User: How does a small helical binder grip a surface where oily patches lie among charged side chains? My target is a GST N-terminal domain-containing protein from Burkholderia sp. lig30.

Target: MLIKALRVGLGQLILLSDAVSRPRPQRRGAQGQANVEKEAARLSLYQFHSCPFCVKTRRALHRLNVPMTLHDAKNDPIARDRLLAGGGKIKVPCLHIQEEGQSRWLYESNAIIAYLEQRFAGIA

Starting 67-residue minibinder: PPEAFFDEDDLDWYKSDEMERFVRAFARRRGRGEAAQLSAAEIQIAQIGYQLYFLLRLLRAARRRRR

Here is the predicted structure of the unmutated complex.
């Protein structure tokens, strides 16, 4: 379908433009970065690769220098089923937060970015 | 078809609450009621509009970093 081909093509241009325009990552001391990695292990992001809101979220992760497990909710049916079962809807981006045997599913790119900034921006 | 499994060929906007809000704002600017009345093609056009807007923001960011 022509309209779909245009959306896919623009998605590819967005990915290319993102690759050449990413903000510089935050630098930390070795201990600070190790703490970030430990905390980030409790998180994973359900996302579509070319969705602009997912790109926005991944750009924030890059800037904050936070390693993140990414789940492909578009092409991986296991990830999509987990997103539906846990979060209640197949919408992306969605951050899965595991806290002491409980799960929190946080939707909306702006809310996710605010959470990530609150949790990680102050770690030196 | 379940809303959780929207036709991937037609309506990526159901995969994002932010896109849904953009589509509703697009509909309001065109003088339509809230989102319910847009055709599948109109929704996809709104999505393309957002993609272009987002691409332009990335290109401006890339240009600023080249300085």
């Amino acid at each position: 379908m022509l309209i779909k081909a245009l959306r896919v093509g623009l998605g590819q241009l967005i990915l290319l433009s993102d690759a050449v325009s990413r903000p510089r990552p935050q630098r930390r001391g070795a201990q600070g970065q190790a703490n970030v990695e430990k905390e980030a292990a409790r998180l994973s992001l359900y996302q579509f690769h070319s969705c602009p809101f997912c790109v926005k979220t991944r750009r924030a992760l890059h800037r904050l220098n936070v390693p993140m497990t990414l789940h492909d909710a578009k092409n991986d049916p296991i990830a999509r089923d987990r997103l539906l079962a846990g979060g209640g809807k197949i919408k992306v981006p969605c951050l899965h937060i595991q806290e002491e045997g409980q799960s929190r599913w946080l939707y909306e790119s702006n809310a996710i970015i605010a959470y990530l900034e609150q949790r990680f921006a102050g770690i030196a | 078809p379940p809303e959780a499994f929207f036709d991937e060929d037609d309506l990526d906007w159901y995969k994002s609450d932010e896109m849904e809000r953009f589509v509703r704002a697009f509909a309001r600017r065109r003088g339509r009621g809230e989102a319910a009345q847009l055709s599948a093609a109109e929704i996809q056009i709104a999505q393309i509009g957002y993609q272009l807007y987002f691409l332009l923001r990335l290109l401006r960011a890339a240009r600023r970093r080249r300085r």

Advisor: It has to cover the oily patches without stranding charges away from water or a partner. Every structure and effect on binding here is computed, not measured.

User: What about binder edits D12Q, E18T and R65Y? D12 grazes target K74, E18 hydrogen-bonds to target S109, and R65 meets target S21 and R22.

Advisor: This variant is predicted to bind worse. The binder shifts: Q12 reaches target F48, T18 keeps only target F53, and Y65 loses steady contact. The lost hydrogen bonds may contribute.

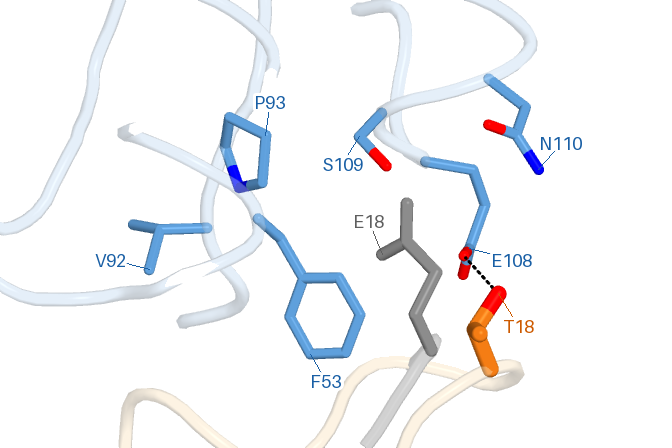
E18T near target F53 and S109, with the old side chain gray, the new one orange and target residues blue. Dashes in these pictures mark polar contacts in a single prediction; a bond that most other predictions lack is treated as absent in the text.

User: Back at the start, what about D17A with L58S? Helix 1's D17 pairs with target K89 and K91; helix 2's L58 covers target I14, S17, D18 and R59.

Advisor: It underperforms badly in silico, with no reliable placement on the target. Removing salt bridges and a hydrophobic contact together may cost too much.

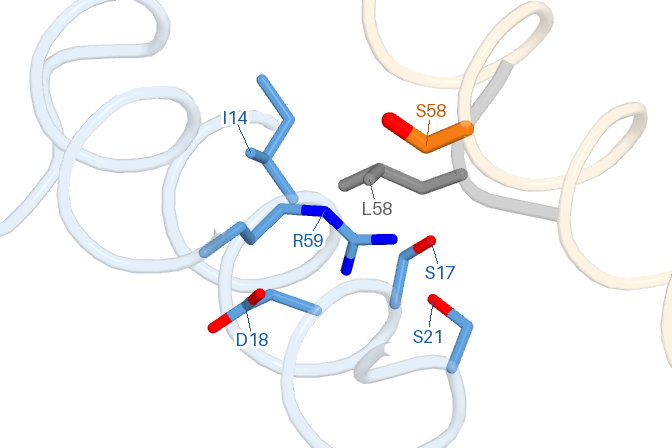
L58S near target I14, S17 and R59.

User: And M19Y with I48D? M19 touches target F53, and I48 lies against target L6, R7 and L10.

Advisor: Predicted binding is weaker. Y19 still meets target F53, and D48 forms a salt bridge with target R7, which perhaps fails to repay placing a charge beside leucines.

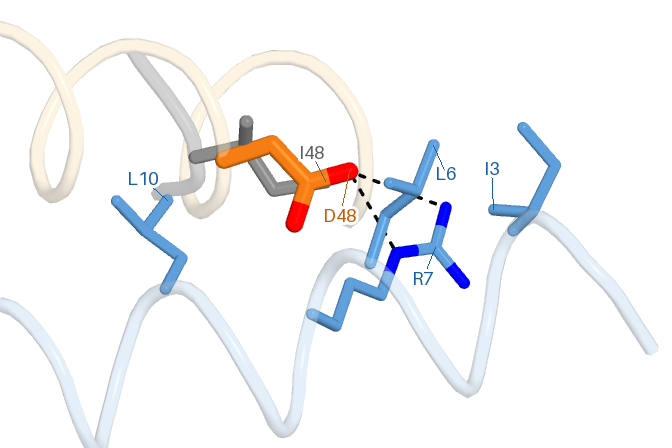
I48D near target L6, R7 and L10.

User: What of E18Q and A41G? Besides its hydrogen bonds, E18 sits near the like-charged target E108; A41 skims target I3.

Advisor: The prediction is about level, so the start stays. Q18 hydrogen-bonds to target K56, S109 and N110, while G41 loses touch. Hydrogen bonding may matter more than charge at position 18.

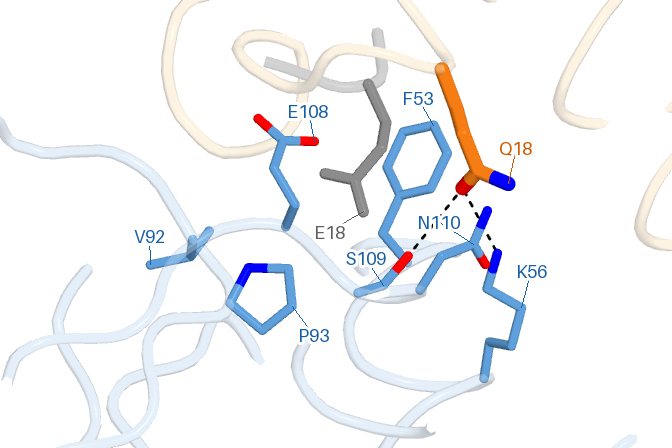
E18Q near target K56, S109 and N110.

User: In the loop, K15 touches target F48 and bonds backbone to backbone with target V92, while S16 touches target F53. What do K15Y and S16D do?

Advisor: They make little difference in silico and are not kept. The binder repositions, with Y15 against target K91 and D16 hydrogen-bonded to target S109. These gains may offset the loss of binder D17's salt bridges.

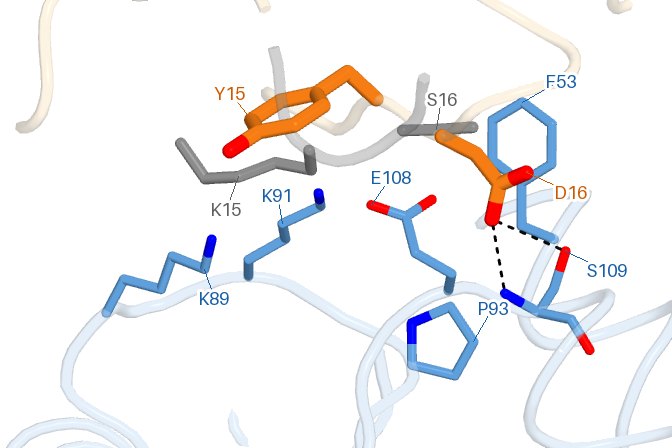
S16D and K15Y near target F53, K91 and S109, with the old binder laid onto the new pose.

User: Suppose D17I and I48A replace the aspartate pairing with the target's lysines and the isoleucine beside its leucines?

Advisor: The variant is predicted to bind better and becomes the best design so far. I17 rests against target K89, Y107 and E108, while A48 only brushes the target. Isoleucine plausibly suits the ring and the carbon stems there and removes repulsion from target E108, though either edit could be responsible.

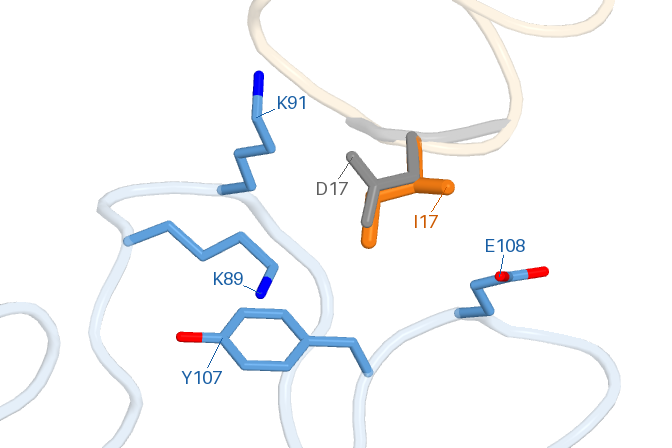
D17I near target K89, Y107 and E108.

User: On that design, what about F6W, D10F and L58E? The loop's F6 and D10 make no lasting contact; L58 still covers target I14.

Advisor: Modelled binding falls sharply. W6 reaches target R80 and F10 stays free. E58 pairs with target R59 but leaves target I14 and approaches the acidic target D18, probably a poor exchange.

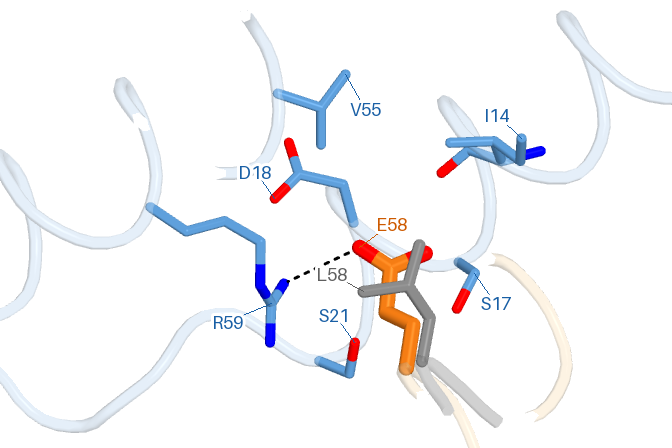
L58E near target I14, D18 and R59.

User: And D12Y, S16I and Q51Y? D12 and S16 touch the target only lightly. Q51 lies along target L10 and I14 and hydrogen-bonds to target R7's backbone.

Advisor: This one underperforms in silico. Y12 has no stable partner, and I16 meets target F48 and V92. Y51 spreads onto target G11 and P52 but drops the hydrogen bond, which extra surface may not replace.

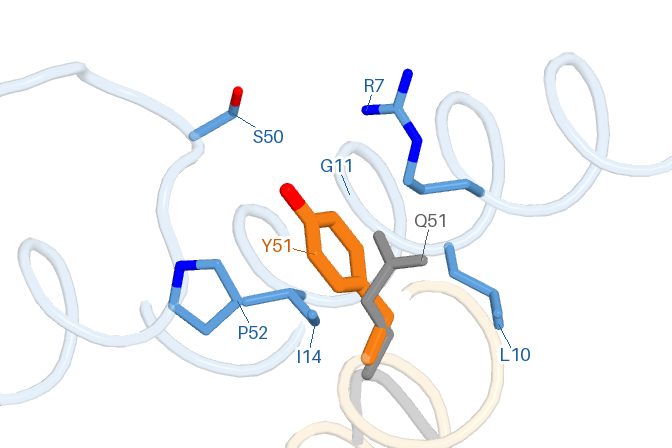
Q51Y near target R7, G11 and P52.

User: What about D9Q with Y50K? D9 grazes target K4, R7 and K74, while Y50 lies against target P52 and F53.

Advisor: The pair is predicted to bind worse. Q9 loses contact, and K50 retains only target F53. Lysine is probably a poorer cover than a ring for this nonpolar patch.

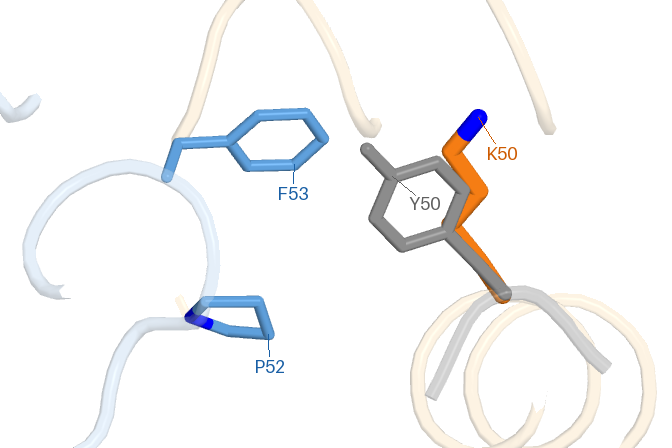
Y50K near target P52 and F53.

User: How about Q51F and R65K? Q51 bonds to the backbone of target R7, and R65 to that of target R22.

Advisor: Computed binding weakens. K65 preserves its hydrogen bond, whereas F51 adds the same contacts as tyrosine and loses the same bond. That suggests position 51 needs a polar link to target R7.

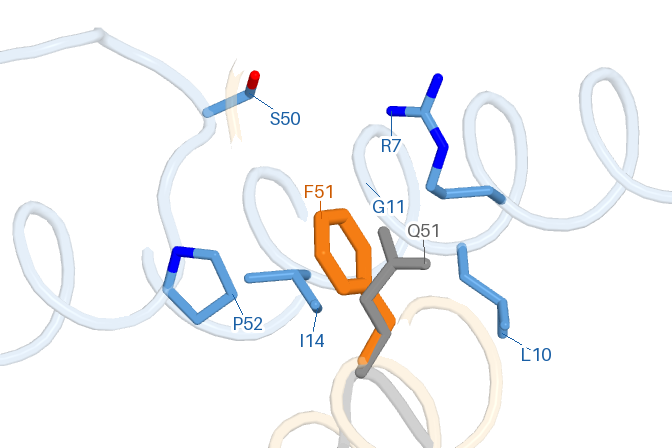
Q51F near target R7, I14 and P52.

User: And E18L with A62Q? E18 meets target F53, E108 and S109; A62 touches target S21.

Advisor: The variant is predicted to bind much worse. Q62 still touches target S21, but L18 disengages, and the loop's backbone bond to target V92 disappears. Leucine's side chain cannot hydrogen-bond, which may loosen this whole region.

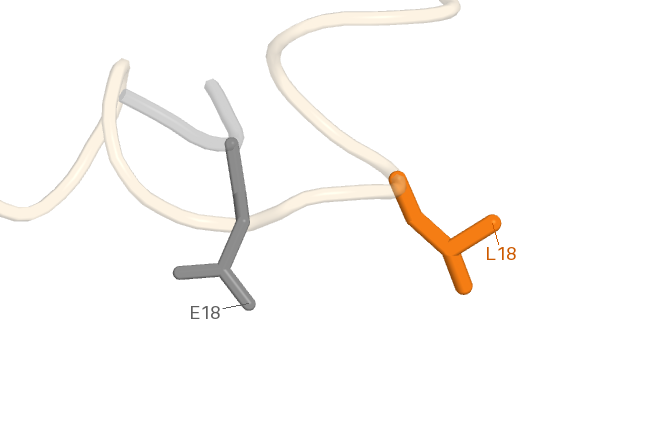
E18L, with the old binder laid onto the new pose and no target residue close enough to draw.

User: What about K15P, Q51E and R65L? K15 meets target F48 and V92, Q51 bonds to target R7, and R65 sits near the like-charged target R24.

Advisor: Together they outperform the best design so far in silico and are carried forward. P15 retains both contacts, E51 forms a salt bridge with target R7 while still touching target L10 and I14, and L65 rests on target S21. Charge pairing, a stiffer loop and reduced repulsion could each contribute.

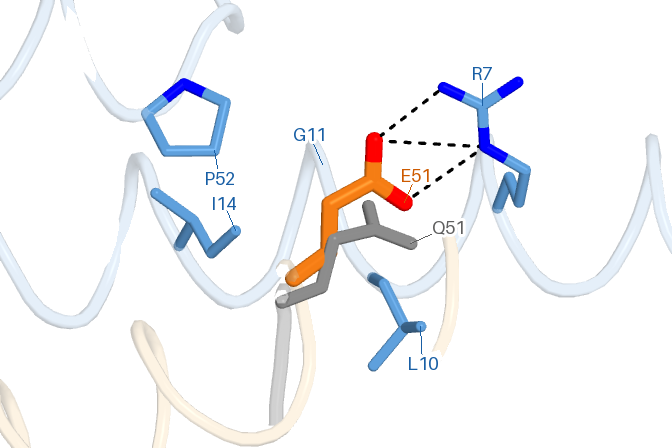
Q51E near target R7, L10 and I14.

User: Next, F6Y, L55M and L65F? F6 has no regular partner, L55 covers target L13 and I14, and L65 touches target S21.

Advisor: Predicted binding is essentially unchanged, so these are set aside. Y6 hydrogen-bonds to target R80, and F65 moves to target R24. M55 keeps leucine's partners, suggesting that either nonpolar chain fits.

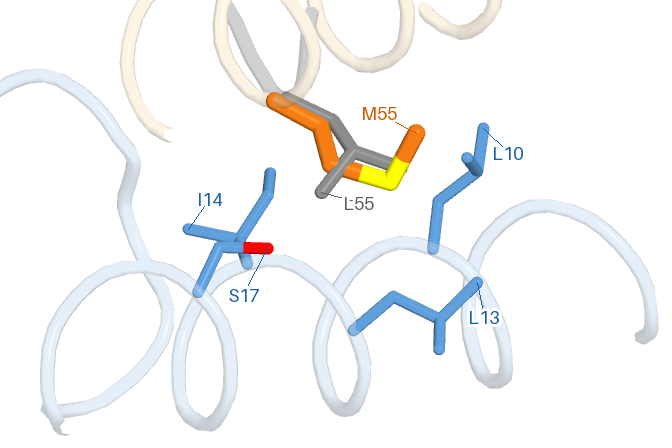
L55M near target L13 and I14.

User: And L11E in the loop with V23I in helix 1? Neither original residue holds on to the target.

Advisor: This variant is predicted to bind better, making it the best design so far. E11 makes a backbone hydrogen bond with target K74, binder D7 pairs with target K4, and I23 remains clear of the target. The loop may settle more favorably, though the contacts don't reveal how these side chains cause that.

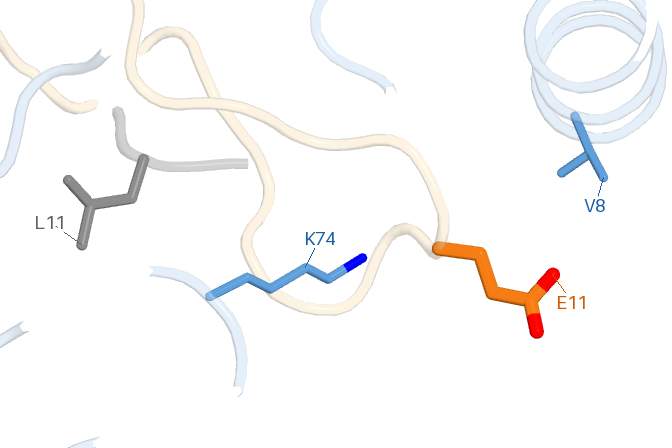
L11E near target V8 and K74, with the old binder laid onto the new pose.

User: What about P15I, Q44R and L58Y? P15 nestles among target F48, I90, K91 and V92, Q44 hydrogen-bonds to target R7, and L58 remains on target I14.

Advisor: It underperforms by a wide margin in silico. I15 keeps the backbone bond, R44 touches only target I3, and Y58 trades target D18 for V55. The loop's salt bridges to target K4 vanish. Added positive charge near target K4 and R7, or tyrosine's bulk, could be responsible.

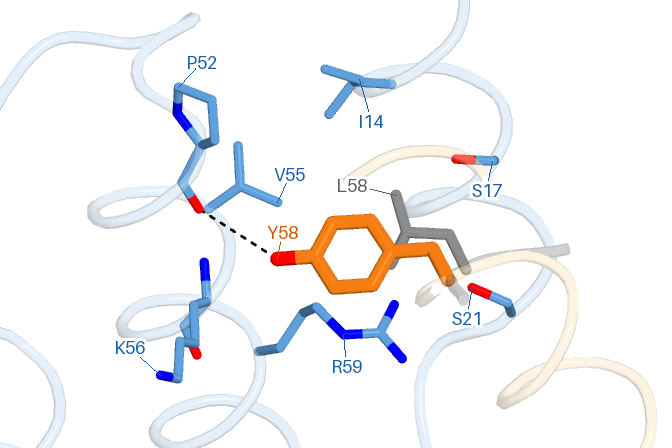
L58Y near target I14, V55 and R59.

User: And M19E with L52F? M19 touches target F53, and L52 touches target L10.

Advisor: The prediction is far worse, and no trustworthy bound arrangement emerges. A charge against target F53 or crowding near target L10 might explain it, but there are no dependable contacts to check.

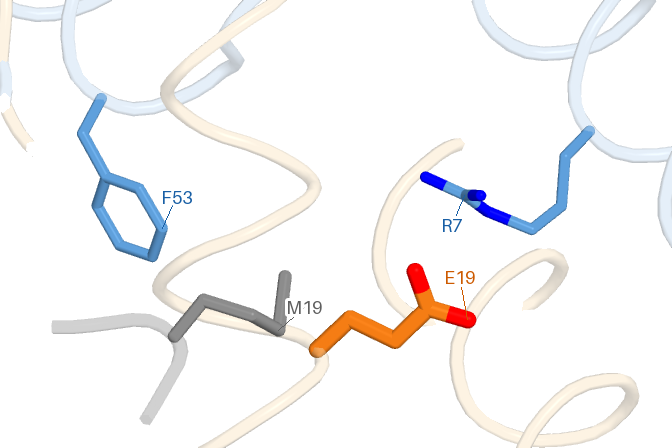
M19E near target R7 and F53, with the variant laid onto the earlier design's pose.

User: Which design is best overall?

Advisor: The one carrying L11E, K15P, D17I, V23I, I48A, Q51E and R65L. It is predicted to bind far better than the start, with a confidently modelled interface.

Its sequence: PPEAFFDEDDEDWYPSIEMERFIRAFARRRGRGEAAQLSAAEIQIAQAGYELYFLLRLLRAARRLRR

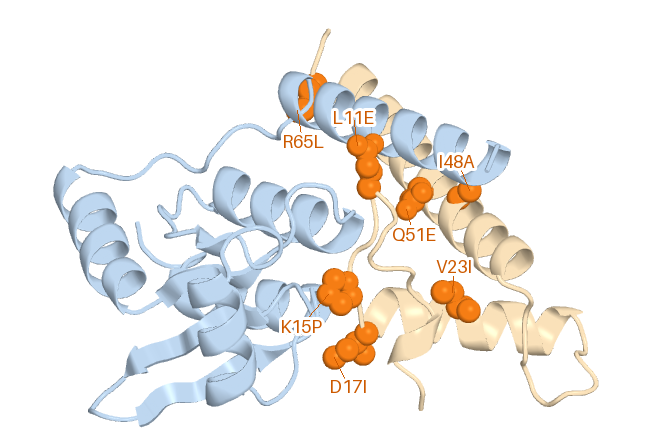
The final complex, with the target pale blue, the binder pale orange and side chains that differ from the start as orange spheres.

User: So what does this target want from a binder?

Advisor: The predictions favor nonpolar cover with well-placed polar partners, although edits came in groups, so single-position preferences are inferences. On the binder's helix 2, L52, F54, L55 and L58 cover the strip formed by target L10, L13 and I14, while E51 pairs with target R7 beside a small A48. Binder M19 and Y50 cover target F53, and I17 meets target Y107. Binder position 18 favors glutamate or glutamine reaching target S109. The loop favors a backbone bond from P15 to target V92, with acidic residues near target K4.

The predictions argue against replacing binder L58 with serine, glutamate or tyrosine, putting aromatic rings at 51, placing threonine or leucine at 18, and introducing charges at 19, 48 or 50, where the binder faces nonpolar surface.